The target was thiamine-monophosphate kinase from Pseudomonadota.

Target sequence: MPSEFALIERHFKRPARHSVLGVGDDAAIVRPAPGMEIVVTTDMLVAGTHFLPDADPADLGWKTLAVNLSDLAAMGALPRWALLSLALPADKAADEAWLAAYAEGFFACADTFAVDLIGGDTTRGPLAFNVTLFGEIPAGQALLRSAARPADEIWISGTLGLATLGLAQRQARCRLMEPLRSACLRALDRPQPRIALGRALAQDGLAHAAIDVSDGLLADLGHILERSQATATLHFDRLPAAVLYCGNDVDARLATDCLLGGGDDYELAFTAPAARHEDILALGARLQIPLTCIGTVAAGPAGRIHLLDADGREMSPARRGYDHFAPATADTDTAEKKT

Starting minibinder sequence: MKLKKKAAKAKAKTEDGKELEGLVVYVVPEDEKDFDPSDPSSGDPIEMIFFMKNPDDGAFEPVAYGKGKDAKKAKELFKKSQKIKELKLTEVKL

Structure prediction before any mutation:
């Protein structure tokens, strides 16, 4: 079997763009630009938990980096450097074609966002990937979850729920038709981290608070509201609801669950002054990203969300975001889960 | 109000001559006089979403969306963001 050095040399070594010393020594050396702060995040993907064991390796390579990039996007940071740790079962470690495809997907993402892979580790074990990602942001510009203000508008990027619906299709829980089928599978397999959006929101001072939507809209927005000690009103009828309008196999309950509590979106949710509404619409046009105003922030109990239907009646969400440690036998009867 | 869902194939030529393929899905009141998404003087849909077909792998991606008073703007956002010079929409069955 190839050694760790042989795997790294054949598959993961690339010329560096931002590094003093890249892959090839006991450590890498990086130097932040003057006036920049370092933003750091890490995420692990585990087979069976975060992706299907038979997932396409190039899609996995892309997603491994993209989910970390989404965290940097939510901070408004410029991505720079990554560490990649691989745990590989013996059959994957011996599979040169699989490794080459994984690396190709990883570096397709890294090249798109100008990220240097500067180190990591490869070990035997269950199939899992960890990325630690470093970015830079001018001092004082980071978008924080704690900075939402009463009267802010609440905005989302893109269309939520597509990745969760794509997973449902792969699990034969629905059958999707074009255009929804391919849109959902691509959202699941190749999420597009919103780096340009996050950078612009921070650089232009458009947003007060931001988060990426990774565990579900309500769960992730709740984190902003908890940290900002604020309440929100959301309008369900304002959500971009592509999942409701395509394909005959998606019922309204499934679509609602995907929109409100589905994971893996990797879109941004952010708050902004109402006075900046037209600036945000113009930004969406410039970046070619749908941006939708879905509600408002108010003073009130921290973390509270009032979700309203089209008639102004409060809805009870049927599903929260994903919890990796929730019991596998959790009750699927949504009426009981309101407690 | 009763609503119906409709679709149209989008065939587009950009300002630099590239040909693009897409799909629009839109919602209108069931009683609405025939809305024609290709006619700028036609009425307003309740909701529109445009998907662009990625030329490299054939996958559809949502690129423009509008709802309520902003539904009409989705077409203009699509044209502006994709730098479309010519756009032909042909109704298809969902």
């Amino acid at each position: 079997m190839p050694s760790e050095f042989a795997l790294i040399e054949r598959h993961f070594k690339r010329p560096a763009r931002h590094s003093v010393l890249g892959v090839g020594d006991d450590a890498a050396i990086v130097r932040p630009a003057p006036g920049m702060e370092i933003v750091v995040t890490t995420d692990m993907l585990v087979a069976g938990t975060h992706f299907l064991p038979d997932a396409d390796p190039a899609d996995l390579g892309w997603k491994t980096l993209a989910v970390n990039l989404s965290d940097l996007a939510a901070m408004g940071a410029l991505p720079r450097w990554a560490l990649l740790s691989l745990a590989l079962p013996a059959d994957k470690a011996a599979d040169e074609a699989w490794l080459a495809a994984y690396a190709e997907g990883f570096f397709a993402c890294a090249d798109t966002f100008a990220v240097d892979l500067i180190g990591g580790d490869t070990t035997r074990g269950p199939l899992a990937f960890n990325v630690t990602l470093f970015g830079e942001i001018p001092a004082g510009q980071a978008l924080l979850r704690s900075a939402a203000r009463p009267a802010d508008e609440i905005w989302i990027s893109g269309t939520l729920g597509l990745a969760t619906l794509g997973l449902a299709q792969r699990q034969a829980r629905c059958r999707l038709m074009e255009p929804l089928r391919s849109a959902c599978l691509r959202a699941l397999d190749r999420p597009q981290p919103r780096i340009a959006l996050g950078r612009a929101l921070a650089q232009d001072g458009l947003a007060h608070a931001a988060i990426d939507v990774s565990d579900g809209l309500l769960a992730d927005l709740g984190h902003i509201l908890e940290r900002s000690q604020a309440t929100a009103t959301l309008h369900f009828d304002r959500l971009p609801a592509a999942v409701l309008y395509c394909g005959n196999d998606v019922d309204a309950r499934l679509a609602t669950d995907c929109l409100l509590g589905g994971g893996d979106d990797y879109e941004l949710a952010f708050t902004a002054p109402a006075a900046r509404h037209e600036d945000i619409l113009a930004l969406g046009a410039r970046l070619q990203i749908p941006l939708t105003c879905i509600g408002t922030v108010a003073a009130g109990p921290a973390g509270r969300i009032h979700l309203l239907d089209a008639d102004g009646r409060e809805m009870s969400p049927a599903r929260r975001g994903y919890d990796h440690f929730a019991p596998a036998t959790a009750d699927t009867d949504t009426a009981e889960k309101k407690t | 109000m009763k609503l119906k869902k409709k679709a149209a194939k989008a065939k587009a030529k950009t300002e630099d001559g590239k040909e693009l393929e897409g799909l629009v899905v839109y919602v209108v009141p069931e009683d609405e006089k025939d809305f024609d998404p290709s006619d700028p003087s036609s009425g307003d849909p309740i909701e529109m979403i445009f998907f662009m077909k990625n030329p490299d792998d054939g996958a559809f991606e949502p690129v423009a969306y509008g709802k309520g008073k902003d539904a009409k703007k989705a077409k203009e956002l699509f044209k502006k963001s994709q730098k479309i010079k010519e756009l032909k929409l042909t109704e298809v069955k969902l």

All structures and effects on binding described here were computed predictions rather than measurements.

## Trial 1: F60R and K67S

Consider F60R with K67S, both in the binder's fourth strand. Phe60 lay against target Glu178 and Pro179, its backbone hydrogen-bonded to Ser182 and Ala183, while binder Lys67 bonded to the backbone of target Asp237. Relative to the starting design, predicted affinity was sharply lowered. The variant could not be placed reliably. A charged arginine may have suited the nonpolar proline surface poorly, although neither swap was tested alone.

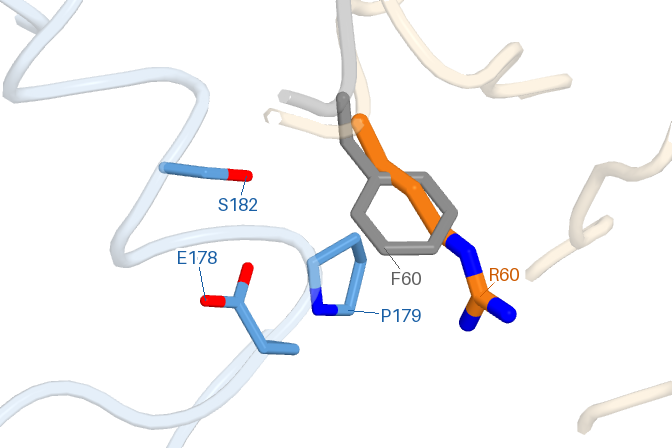
F60R overlaid on the starting pose near target Glu178, Pro179 and Ser182, with the old side chain gray, the new one orange and target residues blue. These views use one predicted model apiece and draw its polar contacts as dashes; a bond that most other predictions lack is treated as absent in the text.

## Trial 2: I49W and F51M

In the binder's third strand, Ile49 touched target Ala242, and Phe51 spanned target Pro179, Ala183 and Cys246. Introducing I49W and F51M greatly decreased predicted affinity. No dependable complex emerged. Tryptophan may have been too bulky, or flexible methionine a poor substitute for a rigid ring.

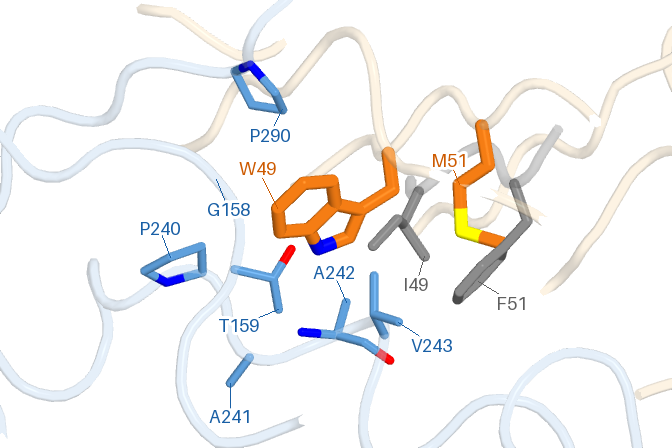
I49W and F51M with target residues including Pro240, Ala242 and Val243.

## Trial 3: A59L and A64S

Two alanines in the binder's fourth strand were swapped: Ala59 grazed target Ser182 and Arg186, whereas Ala64 had no lasting partner on the target. The A59L/A64S variant's computed affinity fell steeply. Its position on the target was uncertain, and the sparse original contacts did not explain the loss.

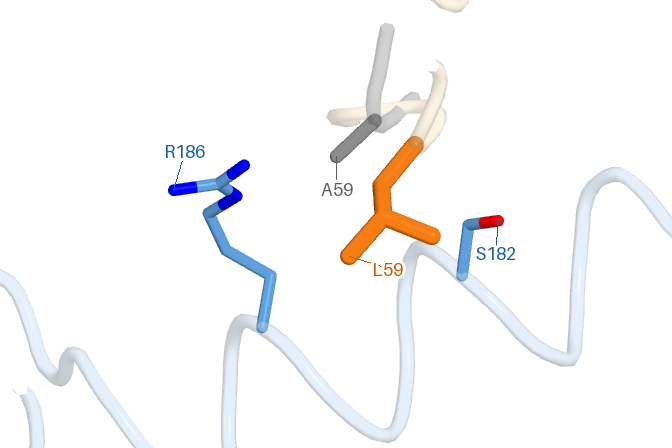
A59L beside target Ser182 and Arg186.

## Trial 4: K5M and G58Q

K5M replaced a first-strand lysine resting on target Tyr245, and G58Q added a side chain where the binder made no persistent contact. In short, the prediction was much worse binding. No trustworthy arrangement was found. Glycine tolerates backbone angles that other residues resist, so binder Gly58 may have been needed where a loop entered the fourth strand.

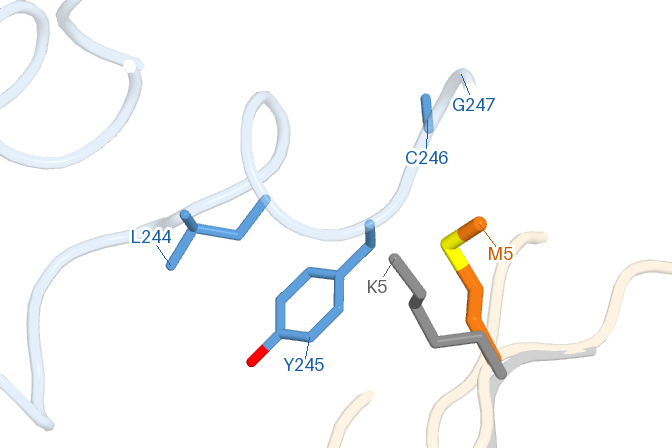
K5M superimposed on the starting pose near target Leu244, Tyr245 and Cys246.

## Trial 5: D57Q and Y65F

Consider next D57Q with Y65F. The binder's loop residue Asp57 formed a salt bridge with target Arg186, and its fourth-strand Tyr65 lay on target Pro240. Against the current lead, still the starting design, expected affinity was greatly lowered. The binding mode was unresolved. Neutral glutamine could not preserve the charge pair, a plausible cause, though the missing tyrosine hydroxyl could also have mattered.

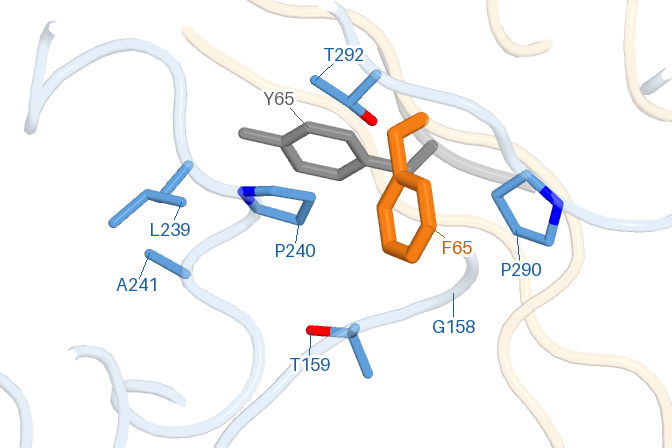
Y65F among target residues including Thr159, Pro240 and Pro290.

## Trial 6: V25I and L94I

Binder Val25, in the second strand, contacted target Cys246, while the binder's terminal Leu94 had no stable contact. Introducing V25I and L94I decreased modelled affinity. Ile25 met target Leu180 and Tyr245 instead, and Ile94 remained unengaged. Binder Ala59 gained packing against target Arg186, but binder Phe60 lost its contact with target Glu178 and its hydrogen bond to Ser182. The larger residue at 25 may have shifted how the sheet sat.

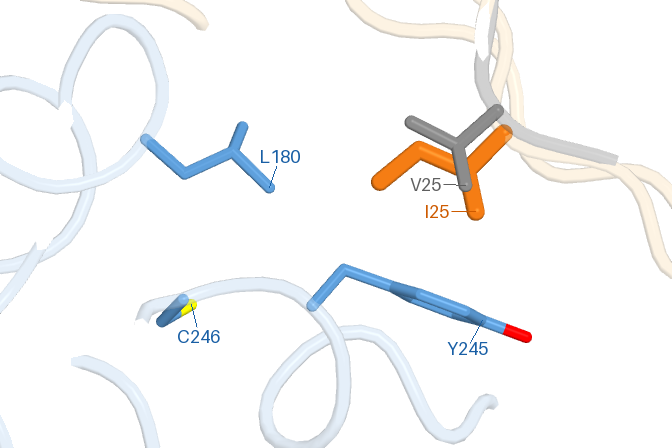
V25I with target Leu180, Tyr245 and Cys246.

## Trial 7: K5M and E61W

K5M, at the binder's contact with target Tyr245, was now paired with E61W, which replaced a fourth-strand glutamate that lay along target Arg186 and formed a salt bridge with it. The variant's predicted affinity decreased drastically. Its contacts could not be assigned with confidence. Trading a complementary charge for a bulky ring was a possible cause, inseparable here from K5M.

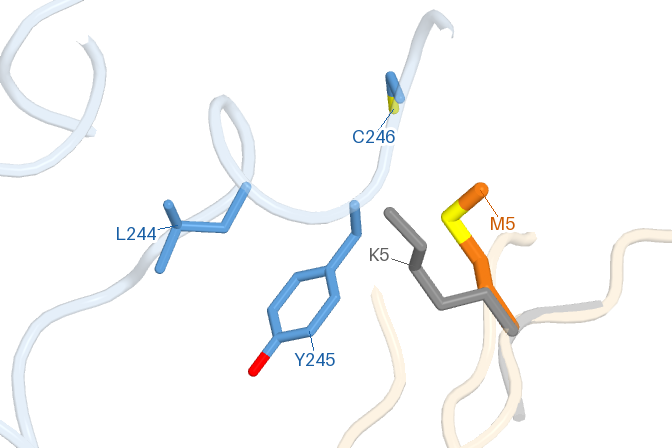
K5M laid onto the starting pose beside target Leu244, Tyr245 and Cys246.

## Trial 8: K5Y and Y65W

K5Y and Y65W placed large aromatic residues where the binder touched target Tyr245 and Pro240, respectively. Put briefly, binding was predicted to be worse. Tyr5 kept the contact with target Tyr245, and Trp65 reached target Leu239 and Thr292 as well as Pro240. The broader contacts did not account for the decline, though the rings may have fitted awkwardly.

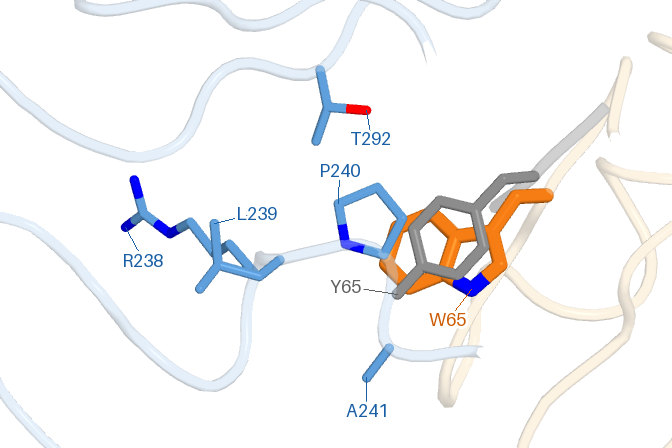
Y65W with target residues including Leu239, Pro240 and Thr292.

## Trial 9: F51I and K67Q

Consider F51I with K67Q, which altered the binder's ring against target Pro179, Ala183 and Cys246 and its hydrogen-bond donor to the backbone of target Asp237. Relative to the current lead, computed affinity was much lower. The complex was poorly defined. As with methionine earlier, isoleucine may have failed to cover the surface that phenylalanine spanned, although a second swap again clouded the comparison.

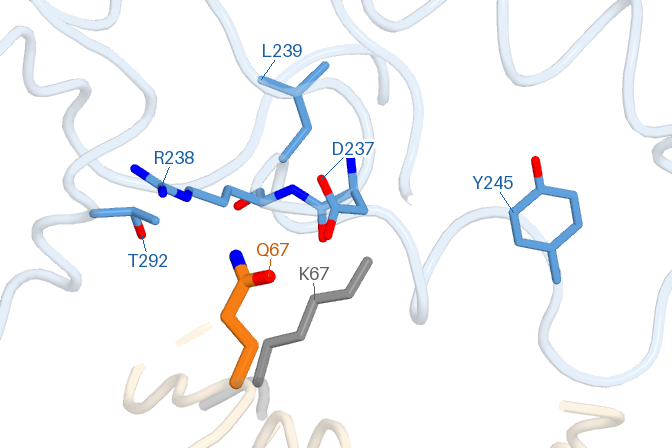
K67Q near target residues including Asp237, Arg238 and Leu239.

## Trial 10: F60G and P62H

In the binder's fourth strand, Phe60 covered target Glu178 and Pro179, and Pro62 sat against target Leu162. Introducing F60G and P62H severely decreased expected affinity. The binder found no convincing position. Both swaps would loosen the backbone, and one removed a ring outright, so the strand may have lost both its packing and its alignment with target Ser182 and Ala183.

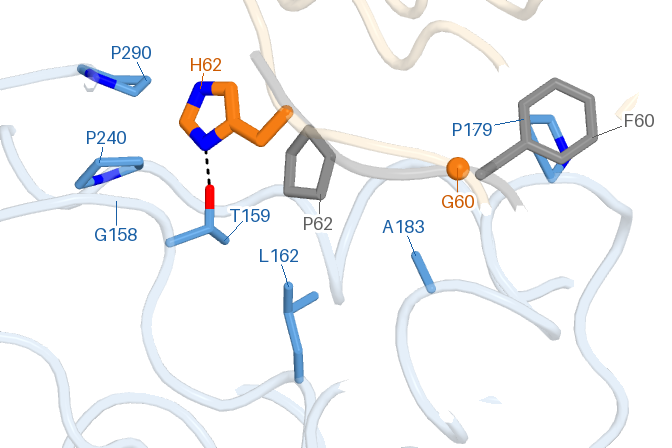
F60G and P62H with target residues including Leu162, Pro179 and Ala183.

## Trial 11: I49L and V63L

Leucine replaced binder Ile49, which touched target Ala242, and binder Val63, which only brushed target Pro290. The I49L/V63L variant's modelled affinity decreased. Its placement was too uncertain to reveal new contacts. Isoleucine and valine branch close to the backbone and favor strands more than leucine does, so the sheet itself may have suffered.

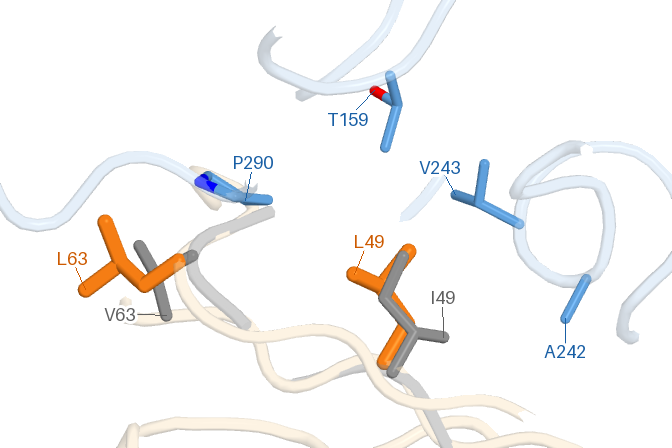
I49L and V63L with target Thr159, Ala242, Val243 and Pro290.

## Trial 12: L23V and Y65I

L23V shortened a second-strand binder residue lying on target Pro179, and Y65I replaced the ring on target Pro240. In short, better binding was predicted, and this variant became the current lead.

Val23 retained target Pro179, while Ile65 touched target Thr159 and Pro290 in addition to Pro240. Binder Lys67 and Ser81 gained packing against target Leu239 and Ala285, respectively. Compact, strand-favoring side chains may have let the sheet settle closer, although the credit could not be divided between the swaps.

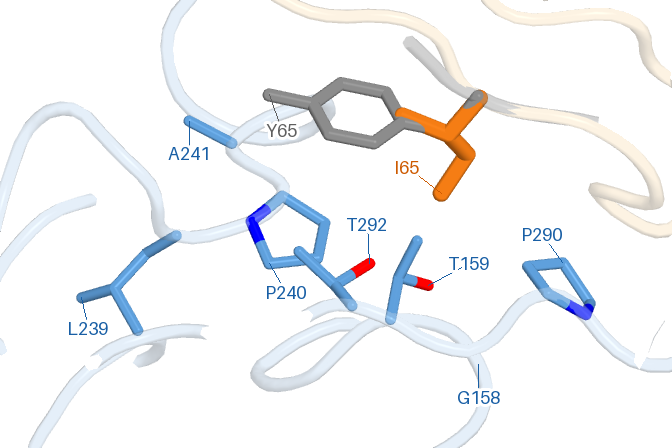
Y65I among target residues including Thr159, Pro240 and Pro290.

## Trial 13: F51K and E61A

Consider F51K with E61A. In the current lead, Phe51 rested on target Pro179 and Ala183, and Glu61 paired with the charge of target Arg186. Relative to that design, predicted affinity was lowered substantially. No reliable bound structure resulted. Lysine brought a charge to a nonpolar patch while alanine removed a salt bridge, and either could have been costly.

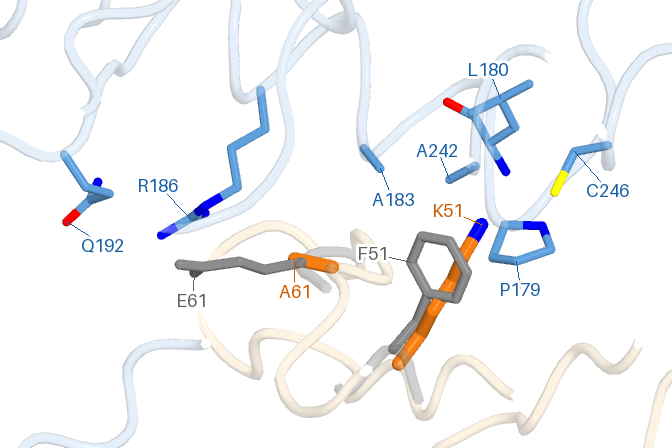
F51K and E61A overlaid on the current lead's pose near target Pro179, Ala183 and Arg186.

## Trial 14: V25I and Q82G

Binder Val25 now contacted target Pro179, while Gln82, in the binder's helix, scarcely reached target Gln288. Introducing V25I and Q82G left computed affinity essentially unchanged, and neither swap was kept.

Ile25 moved to target Tyr245, which also gained contacts with binder Glu47 and Ile49, while Gly82 stayed peripheral. Binder Lys5 gained a hydrogen bond to the backbone of target Leu244 but lost packing on Cys246, and binder Ser81 parted from target Ala285. These gains and losses may have cancelled.

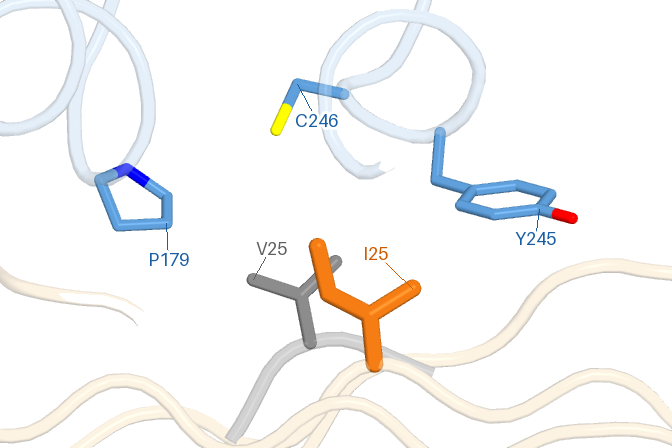
V25I with target Pro179, Tyr245 and Cys246.

## Trial 15: K5E and L77I

In the current lead, Lys5 lay against target Tyr245 and Cys246 and hydrogen-bonded to both backbones, whereas the binder's helical Leu77 skimmed target Ala285. The K5E/L77I variant's predicted affinity was roughly maintained, and the current lead stood. Glu5 kept both packing contacts and the bond to target Cys246, and Ile77 remained marginal. Tolerance of the reversal suggested that position 5 did not need a positive charge.

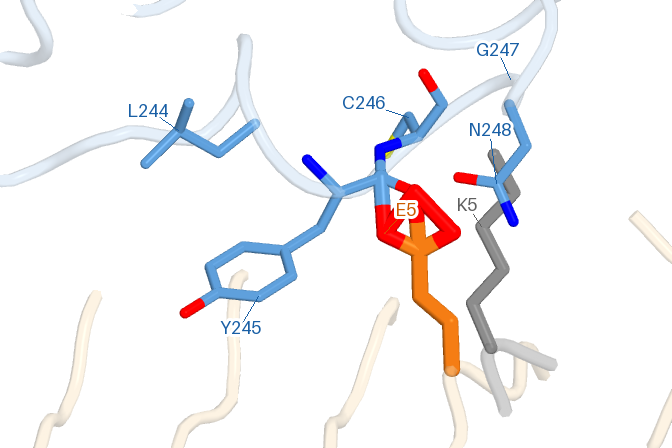
K5E near target residues including Leu244, Tyr245 and Cys246.

## Trial 16: K5I and K67S

K5I replaced the binder lysine bonded to target Tyr245 and Cys246. K67S shortened another, which lay along target Arg238 and Leu239 and bonded to the backbones of Asp237 and Leu239. In brief, the prediction was far better binding, and both swaps were carried forward.

Ile5 rested on target Cys246, and Ser67 kept the contact with target Arg238 and the bond to Leu239. Binder Val27 now met target Cys246, binder Glu47 bonded to the backbone of target Val243, and binder Gly68 formed a backbone-to-backbone hydrogen bond with target Asp237. Shorter side chains may have allowed a closer approach, though neither swap was isolated. The presence of K67S here pointed to F60R as the likelier liability in trial 1, albeit in a different background.

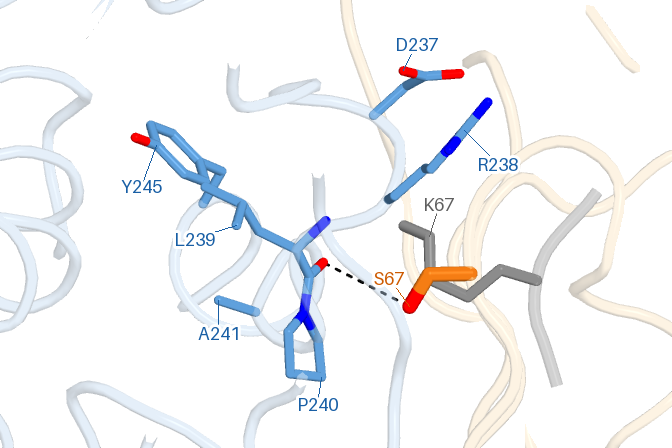
K67S with target residues including Asp237, Arg238 and Leu239.

## The resulting design and the target's preferences

The best design came from trial 16, carried K5I, L23V, Y65I and K67S, and was predicted to bind far better than the start, with a confidently modelled interface.

Final sequence: MKLKIKAAKAKAKTEDGKELEGVVVYVVPEDEKDFDPSDPSSGDPIEMIFFMKNPDDGAFEPVAIGSGKDAKKAKELFKKSQKIKELKLTEVKL

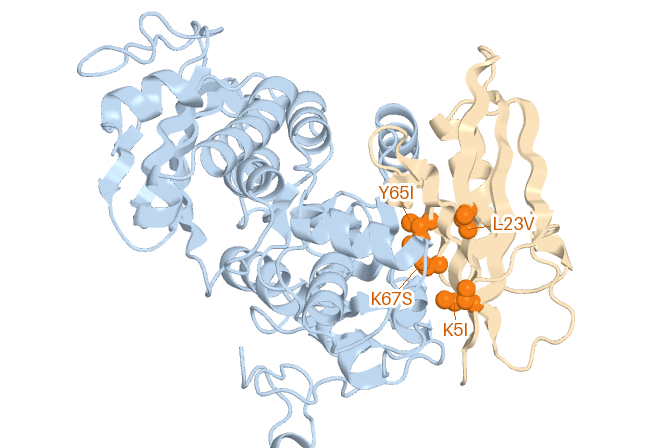
The whole final complex, with the target pale blue, the binder pale orange and side chains differing from the start as orange spheres.

The predictions favored a largely nonpolar sheet spanning two parts of the target. Around target Pro179 and Ala183, they favored phenylalanine at binder positions 51 and 60, supported by valines at 23 and 25, with acidic Asp57 facing target Arg186. Along target Asp237 to Cys246, they favored compact, branched side chains at binder positions 5, 27, 49 and 65, together with hydrogen bonds to the target backbone from Glu47, a small polar Ser67 and Gly68. Binder Ser81 added contacts with target Ala285 and Gln288.

The predictions disfavored variants that replaced either phenylalanine, removed the acid at binder position 57 or 61, or put tryptophan at 49 or 65. They also cautioned against altering fourth-strand residues with little target contact. Because every swap was made in a pair, these preferences applied most securely to the combinations tried.